The starting design was a 68-residue helical minibinder, modelled with its second and third helices and the loop between them lying against a four helix bundle protein from Verrucomicrobiales.

Target sequence: MDPEPTKTFEDLEAWKSGREFRIFVFRNILPILTKAREYDLGDQLKRSSRSVTHNIAEGHGRFHFLDNYRFCSQARGSLNEVLDQIITCHDDSLISNDLYESGRDHFNKTLRILNGYMSWLKRSAQQQAPKKPLN

Starting binder sequence: HRRRNKTPGEAAAAAREFRRLFRAIRDSDLSVEEQLRRVTALLHNTDVDLDDPAYFEAYDFYIELLRQ

A model of the two together, with the target as the first chain:
Amino acid sequence: MDPEPTKTFEDLEAWKSGREFRIFVFRNILPILTKAREYDLGDQLKRSSRSVTHNIAEGHGRFHFLDNYRFCSQARGSLNEVLDQIITCHDDSLISNDLYESGRDHFNKTLRILNGYMSWLKRSAQQQAPKKPLN
Amino acid sequence: HRRRNKTPGEAAAAAREFRRLFRAIRDSDLSVEEQLRRVTALLHNTDVDLDDPAYFEAYDFYIELLRQ
Repeated sequence: MDPEPTKTFEDLEAWKSGREFRIFVFRNILPILTKAREYDLGDQLKRSSRSVTHNIAEGHGRFHFLDNYRFCSQARGSLNEVLDQIITCHDDSLISNDLYESGRDHFNKTLRILNGYMSWLKRSAQQQAPKKPLN
Repeated sequence: HRRRNKTPGEAAAAAREFRRLFRAIRDSDLSVEEQLRRVTALLHNTDVDLDDPAYFEAYDFYIELLRQ
């Protein structure tokens, strides 16, 4: 095996954490929604959780840091949608308190990691662009 | 209970501690793989301001390790 790490979006902690959250949703929440005949909510949650990792991966393929940052901003929006839909599941008594808290833990972890990555991207973009002296 | 706001002195102390921990990782004899694990954990579990220069320095090192 080549000892060097792969140099793809798969190495990003933000993508890994988003992927873990998506897997959590697919394994633990979506089956409950299907059994409860909550097909519309289930489809929304599926799309939102897929969009998180999709946007991080697409941003990683962009040459410019600011383009990457903008895709990560969209991923953060999708991450908030996942949380809202999990809250909806909990408010509607479709998922247990324990499952809801696990979902919030996944959200908080992914949000923290994504914000850290976005902060690095924003500062990196500022270092590339010509600028006037700051005040 | 959670902390919300740091005083300027507390923020400076958090940044100094973060920088100390980061430099211990960077300057270690650890393998690249172990440095990556430790810096990932540091970035992940800190209460330092994400806009702090110390955070950017550590994140930049993390990205540099990923490129190896």

All structures and binding effects described here were computed, not measured.

On the binder's helix 2, T40 rested against target E13 and H44 against target I113. In the loop, L50 covered target N115 and G116 and made a backbone hydrogen bond to S119, while D51 hydrogen-bonded to target S119 and R123. Helix 3 laid Y55 over target G116, Y59 across G116, Y117 and W120, and F56 against W120, R123 and Q127. Binder D60 and I63 also met target W120, Y62 hydrogen-bonded to the backbone of target E13, and L66 reached target D11. Each variant was made from the best design so far, called the template.

The first edit, H44→L in helix 2, lowered predicted affinity sharply. Histidine had leaned on target I113, and with leucine the binder could not be placed reliably. Leucine might seem a natural partner for isoleucine, so the site probably depended on the flat shape or polarity of the imidazole.

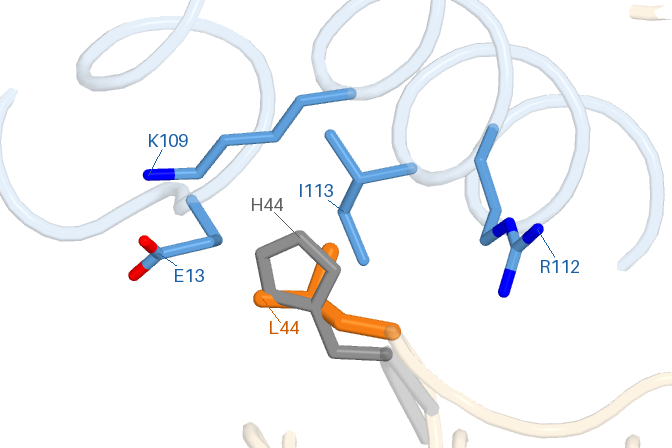
H44→L near target E13, R112 and I113, with the old side chain in gray, the new one in orange and target residues in blue. These views use one predicted model apiece and draw its polar contacts as dashes; the discussion ignores those that don't recur across predictions.

With Y55→F in helix 3, predicted affinity increased, and this variant became the template. Either ring covered target G116, where the lack of a side chain lets an aromatic group approach the helix closely. Elsewhere, binder H44 gained a backbone hydrogen bond to target R112, F56 traded target Q127 for S119, and D51 lost its hydrogen bonds. Removing the hydroxyl may have let the interface settle more favorably.

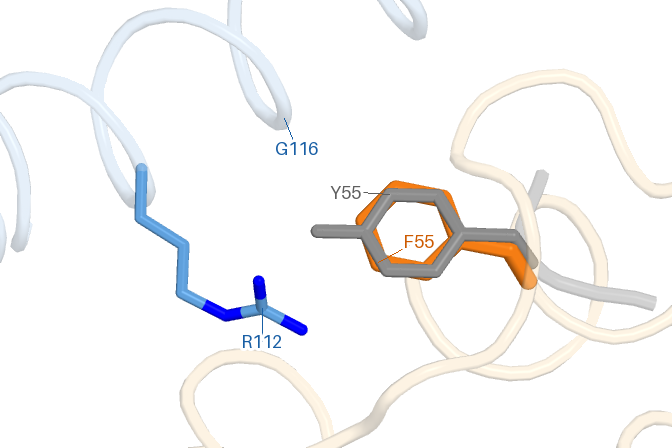
Y55→F beside target R112 and G116.

The loop edit D47→S left predicted affinity about the same and was not kept. Neither side chain held a lasting contact with the target, which suggested that this charge contributed little.

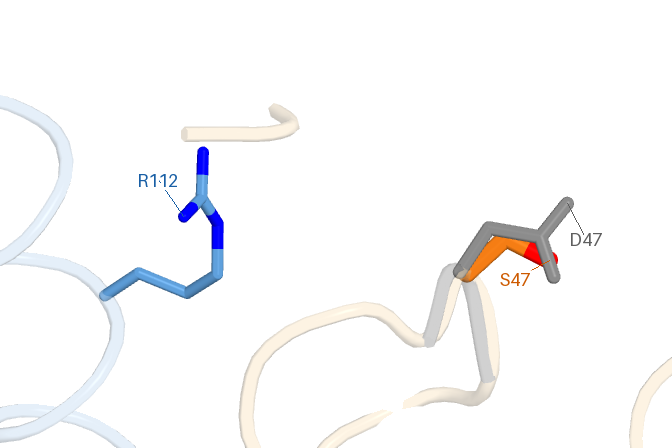
D47→S with target R112.

Pairing L50→V in the loop with L66→F in helix 3 gave much lower predicted affinity. Valine retained leucine's contacts and also lay against target R112 and S119, while phenylalanine still met target D11. The binder shifted, however, losing the bond from H44 to target R112 and forming others through its loop. The contacts did not readily explain the drop, and neither edit was tested alone.

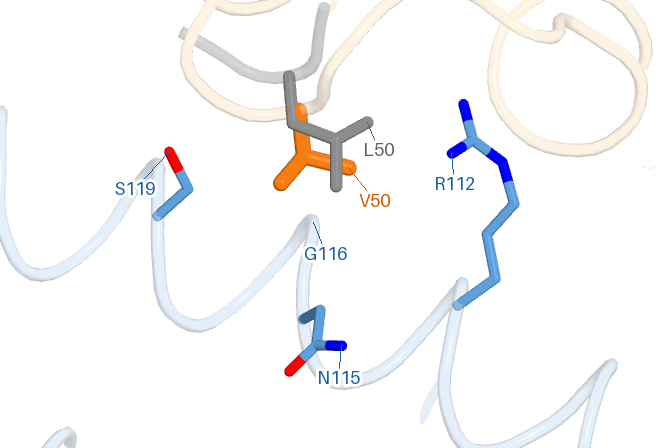
L50→V among target R112, N115, G116 and S119.

Predicted affinity was essentially unchanged by D47→E, so the template stayed. Even with its longer reach, the acid found no stable partner on the target.

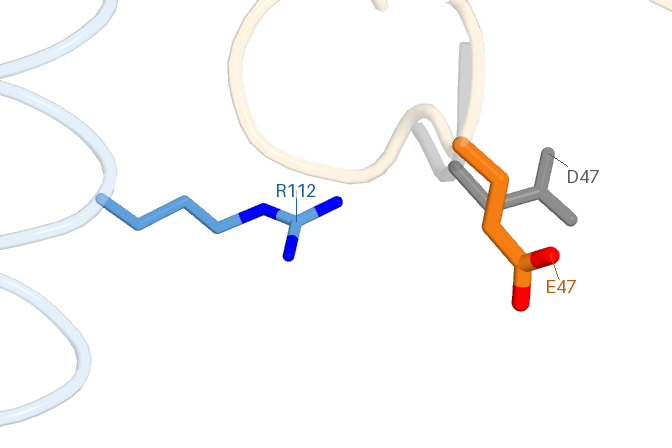
D47→E with target R112.

Y59→R, in helix 3, caused a large decrease in predicted affinity. The tyrosine had spanned target G116, Y117 and W120, and the arginine variant had no convincing docked position. A flexible, charged side chain was presumably a poor substitute for a ring on this largely aromatic patch.

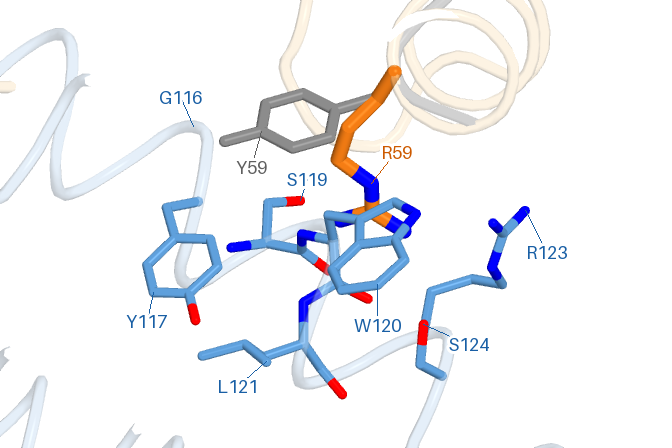
Y59→R laid onto the template's pose, near target G116, Y117 and W120.

The next variant combined F55→Y with D60→K, and its predicted affinity was far lower. In the template, binder D60 hydrogen-bonded to target W120 and formed a salt bridge with R123, whereas lysine only grazed W120. Lysine cannot accept the indole's hydrogen bond and would be expected to repel arginine. The restored tyrosine still covered target G116, but it undid an earlier gain and may have shared the cost.

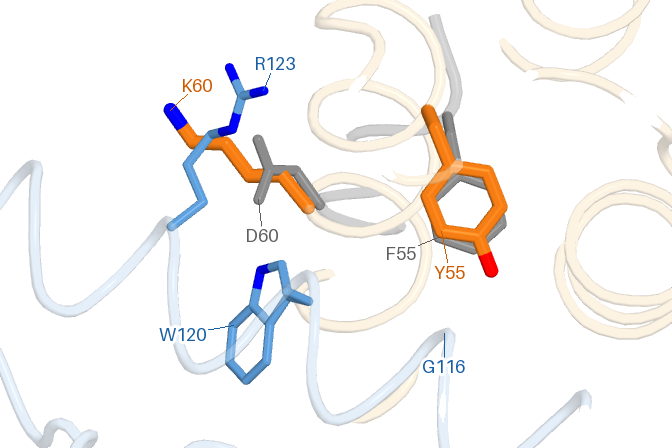
D60→K and F55→Y with target G116, W120 and R123.

Predicted affinity also decreased steeply with R67→D, near the end of helix 3. The arginine had only brushed target K7, yet the variant had no well-defined binding position. So slight a contact did not explain the loss, although repulsion from acidic residues near the target's N terminus was one possibility.

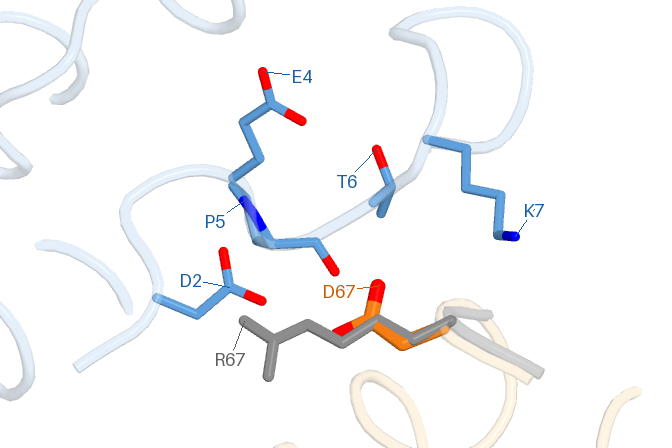
R67→D laid onto the template's pose, near target D2, E4 and K7.

For H44→Y, predicted affinity was much lower. The template's histidine sat against target E13 and I113, with its backbone bonded to R112. With tyrosine the binder moved, and the new ring landed on the target's L66, A125 and A129. The original site apparently suited a small, polar ring better than either tyrosine or leucine.

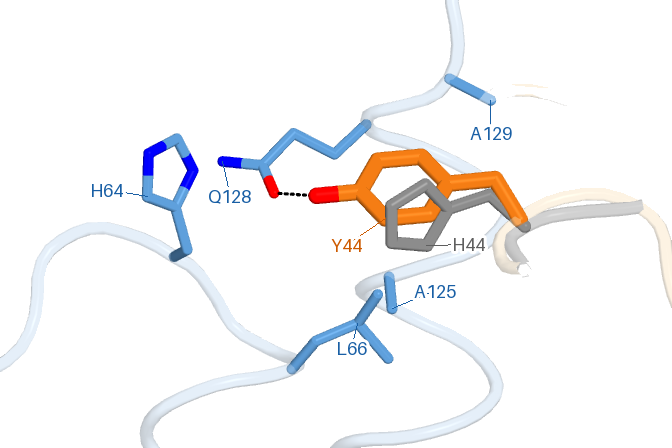
H44→Y with the old binder laid onto the new pose, near target L66, A125 and A129.

I63→K in helix 3 greatly decreased predicted affinity. Isoleucine had supplied a nonpolar surface against target W120, and with lysine no dependable complex emerged. The likely penalty was a charge placed where it would be partly shielded from water.

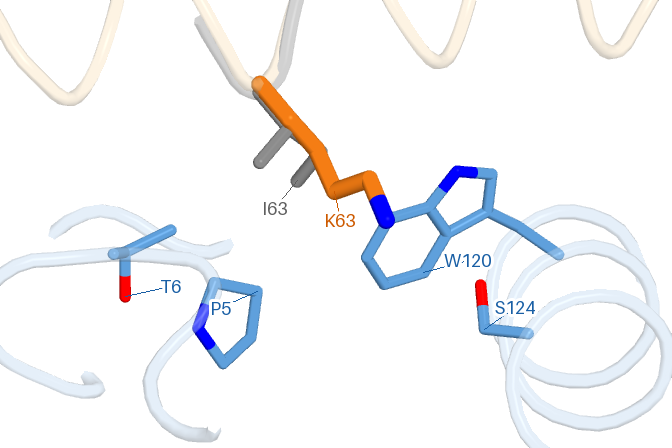
I63→K laid onto the template's pose, near target P5, T6 and W120.

Together, D51→S and Y59→H made predicted affinity far lower. The binder could no longer be positioned with any certainty. Since D51 had only skimmed target S119, suspicion fell mainly on the smaller, more polar ring replacing tyrosine over target G116, Y117 and W120, though the edits were not separated.

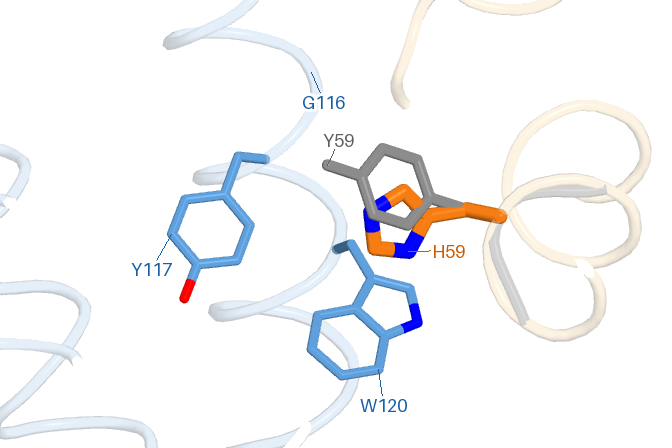
Y59→H laid onto the template's pose, with target G116, Y117 and W120.

N45→A in helix 2 made no appreciable difference to predicted affinity and was not carried forward. Alanine gave up a marginal contact with target R112 that seemed dispensable.

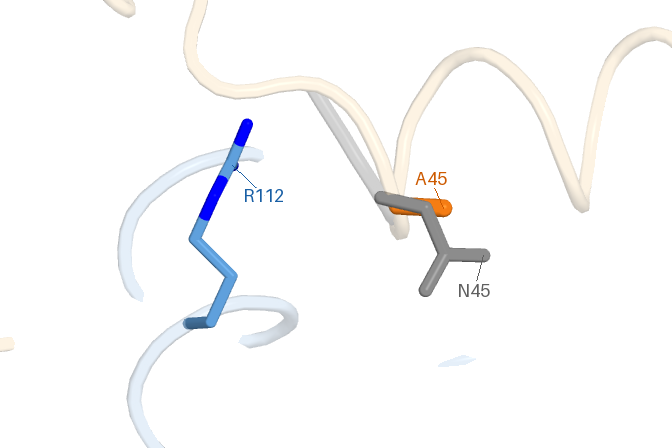
N45→A beside target R112.

Predicted affinity decreased heavily when F56→L was combined with Y59→E. The two rings had covered the target helix from G116 to R123, both touching W120, and without them the model found no settled arrangement. Lost aromatic surface and a new charge on that patch could both have contributed.

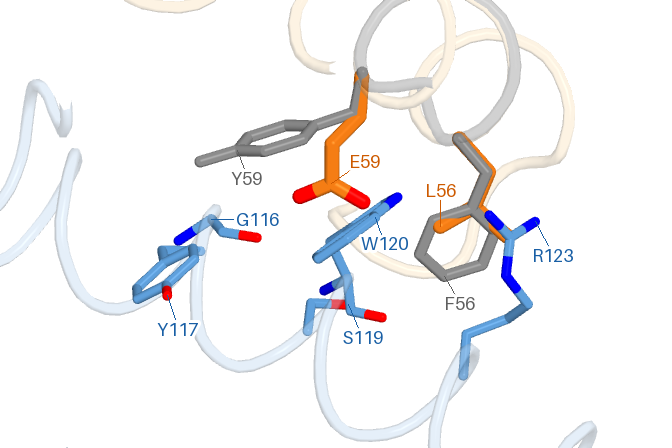
Y59→E and F56→L laid onto the template's pose, with target G116, Y117, W120 and R123.

A variant carrying D51→T and Y59→D likewise had much lower predicted affinity. It too lacked a reliable placement. Aspartate is short and charged, ill suited to replace tyrosine against target Y117 and W120. The loop edit's share was unknown, but the result matched the other replacements of binder Y59.

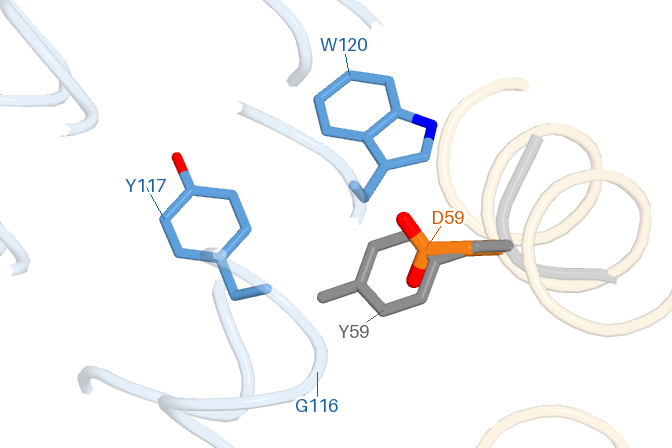
Y59→D laid onto the template's pose, with target G116, Y117 and W120.

With N45→L and Y62→K, predicted affinity was far lower. The binder stayed docked, but lysine made only glancing contact with target E13, whose backbone the tyrosine had hydrogen-bonded. Leucine at binder position 45 had no persistent partner. Because alanine had been tolerated there, losing the tyrosine was the likelier cause.

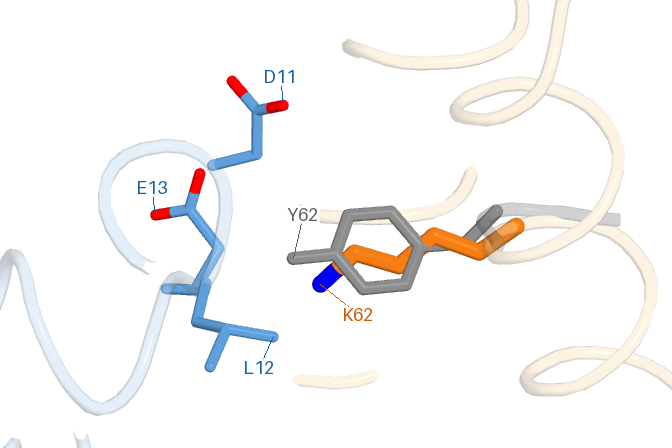
Y62→K beside target D11, L12 and E13.

E17→R in helix 1 and I63→M in helix 3 left predicted affinity roughly level, and neither was kept. Binder position 17 made no sustained target contact before or after. Methionine took over isoleucine's place against target W120, suggesting, alongside the lysine result, that nonpolar character mattered more here than exact shape.

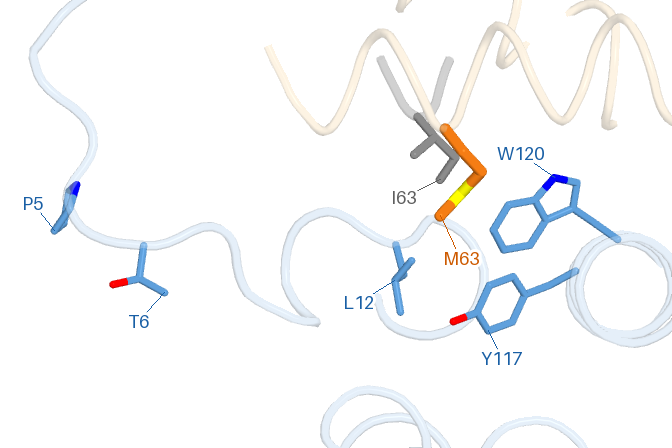
I63→M near target L12, Y117 and W120.

Combining T46→S in the loop with F56→H in helix 3 gave higher predicted affinity, and both edits entered the template. Serine preserved threonine's backbone hydrogen bond to target R112. Histidine gave up phenylalanine's packing against target W120, stayed against R123 and formed a hydrogen bond to S119, which binder D51 also bonded again. A polar ring plausibly suited the target's serine hydroxyl, although the gain could not be assigned to either edit alone.

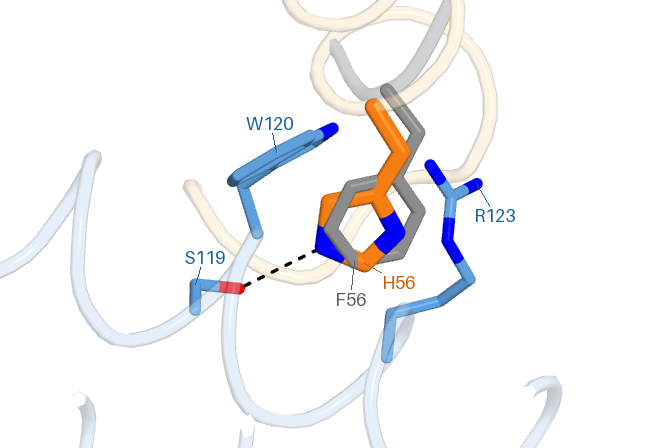
F56→H with target S119, W120 and R123.

On this template, H44→W with Y62→E sharply decreased predicted affinity. No trustworthy binding position remained. Both original residues had met target E13, so a bulky indole beside it and the loss of the tyrosine's hydrogen bond could each have disturbed that side of the interface.

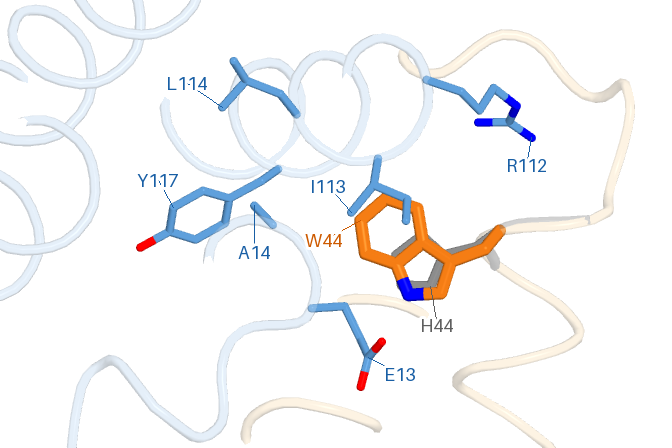
H44→W laid onto the template's pose, near target E13, I113 and Y117.

Y62→E alone also gave far lower predicted affinity. This edit was enough to leave the docking uncertain. Glutamate probably could not reproduce the tyrosine's bond to the backbone of target E13, and it brought a negative charge toward both that residue and target D11.

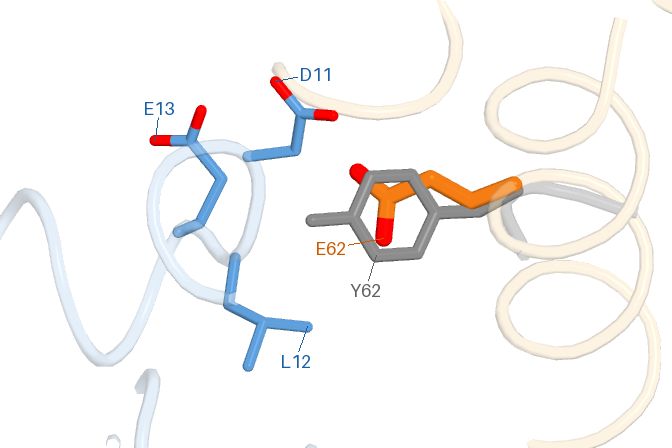
Y62→E laid onto the template's pose, beside target D11, L12 and E13.

The best design overall carried T46→S, Y55→F and F56→H. Its interface was modelled with confidence, and its predicted affinity was much higher than that of the starting design.

Final binder sequence: HRRRNKTPGEAAAAAREFRRLFRAIRDSDLSVEEQLRRVTALLHNSDVDLDDPAFHEAYDFYIELLRQ

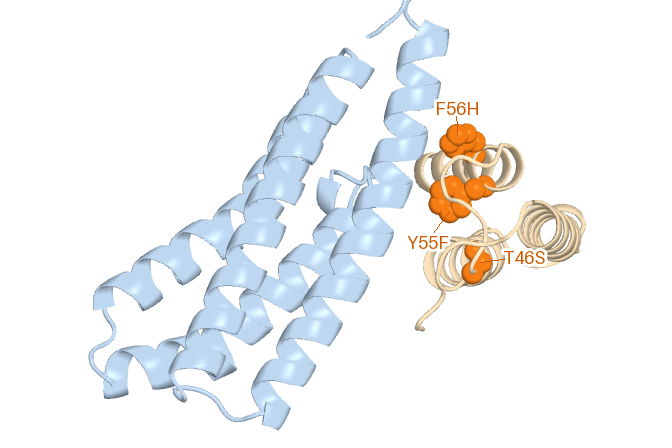
The final complex, with the target in pale blue, the binder in pale orange and the side chains changed by T46→S, Y55→F and F56→H as orange spheres.

Taken together, the predictions favored a binder that covered the target helix from R112 to R123 while also holding the stretch from D11 to E13. At the center they favored nonpolar surface: binder F55 over target G116, Y59 across G116, Y117 and W120, and isoleucine or methionine at 63 against W120. Around it they favored specific polar partners: binder H44 by target E13 and I113, Y62 bonded to the E13 backbone, and D60 paired with W120 and R123. Binder H56, introduced together with S46, added a bond to target S119, and the loop's backbone held target R112 and S119.

Binder positions 17, 45 and 47 appeared tolerant. The predictions disfavored charged replacements at 59, 62 or 63, leucine or a larger ring at 44, and aspartate at 67. On the less direct evidence of paired edits, they also favored avoiding lysine at 60 and keeping the leucines at 50 and 66.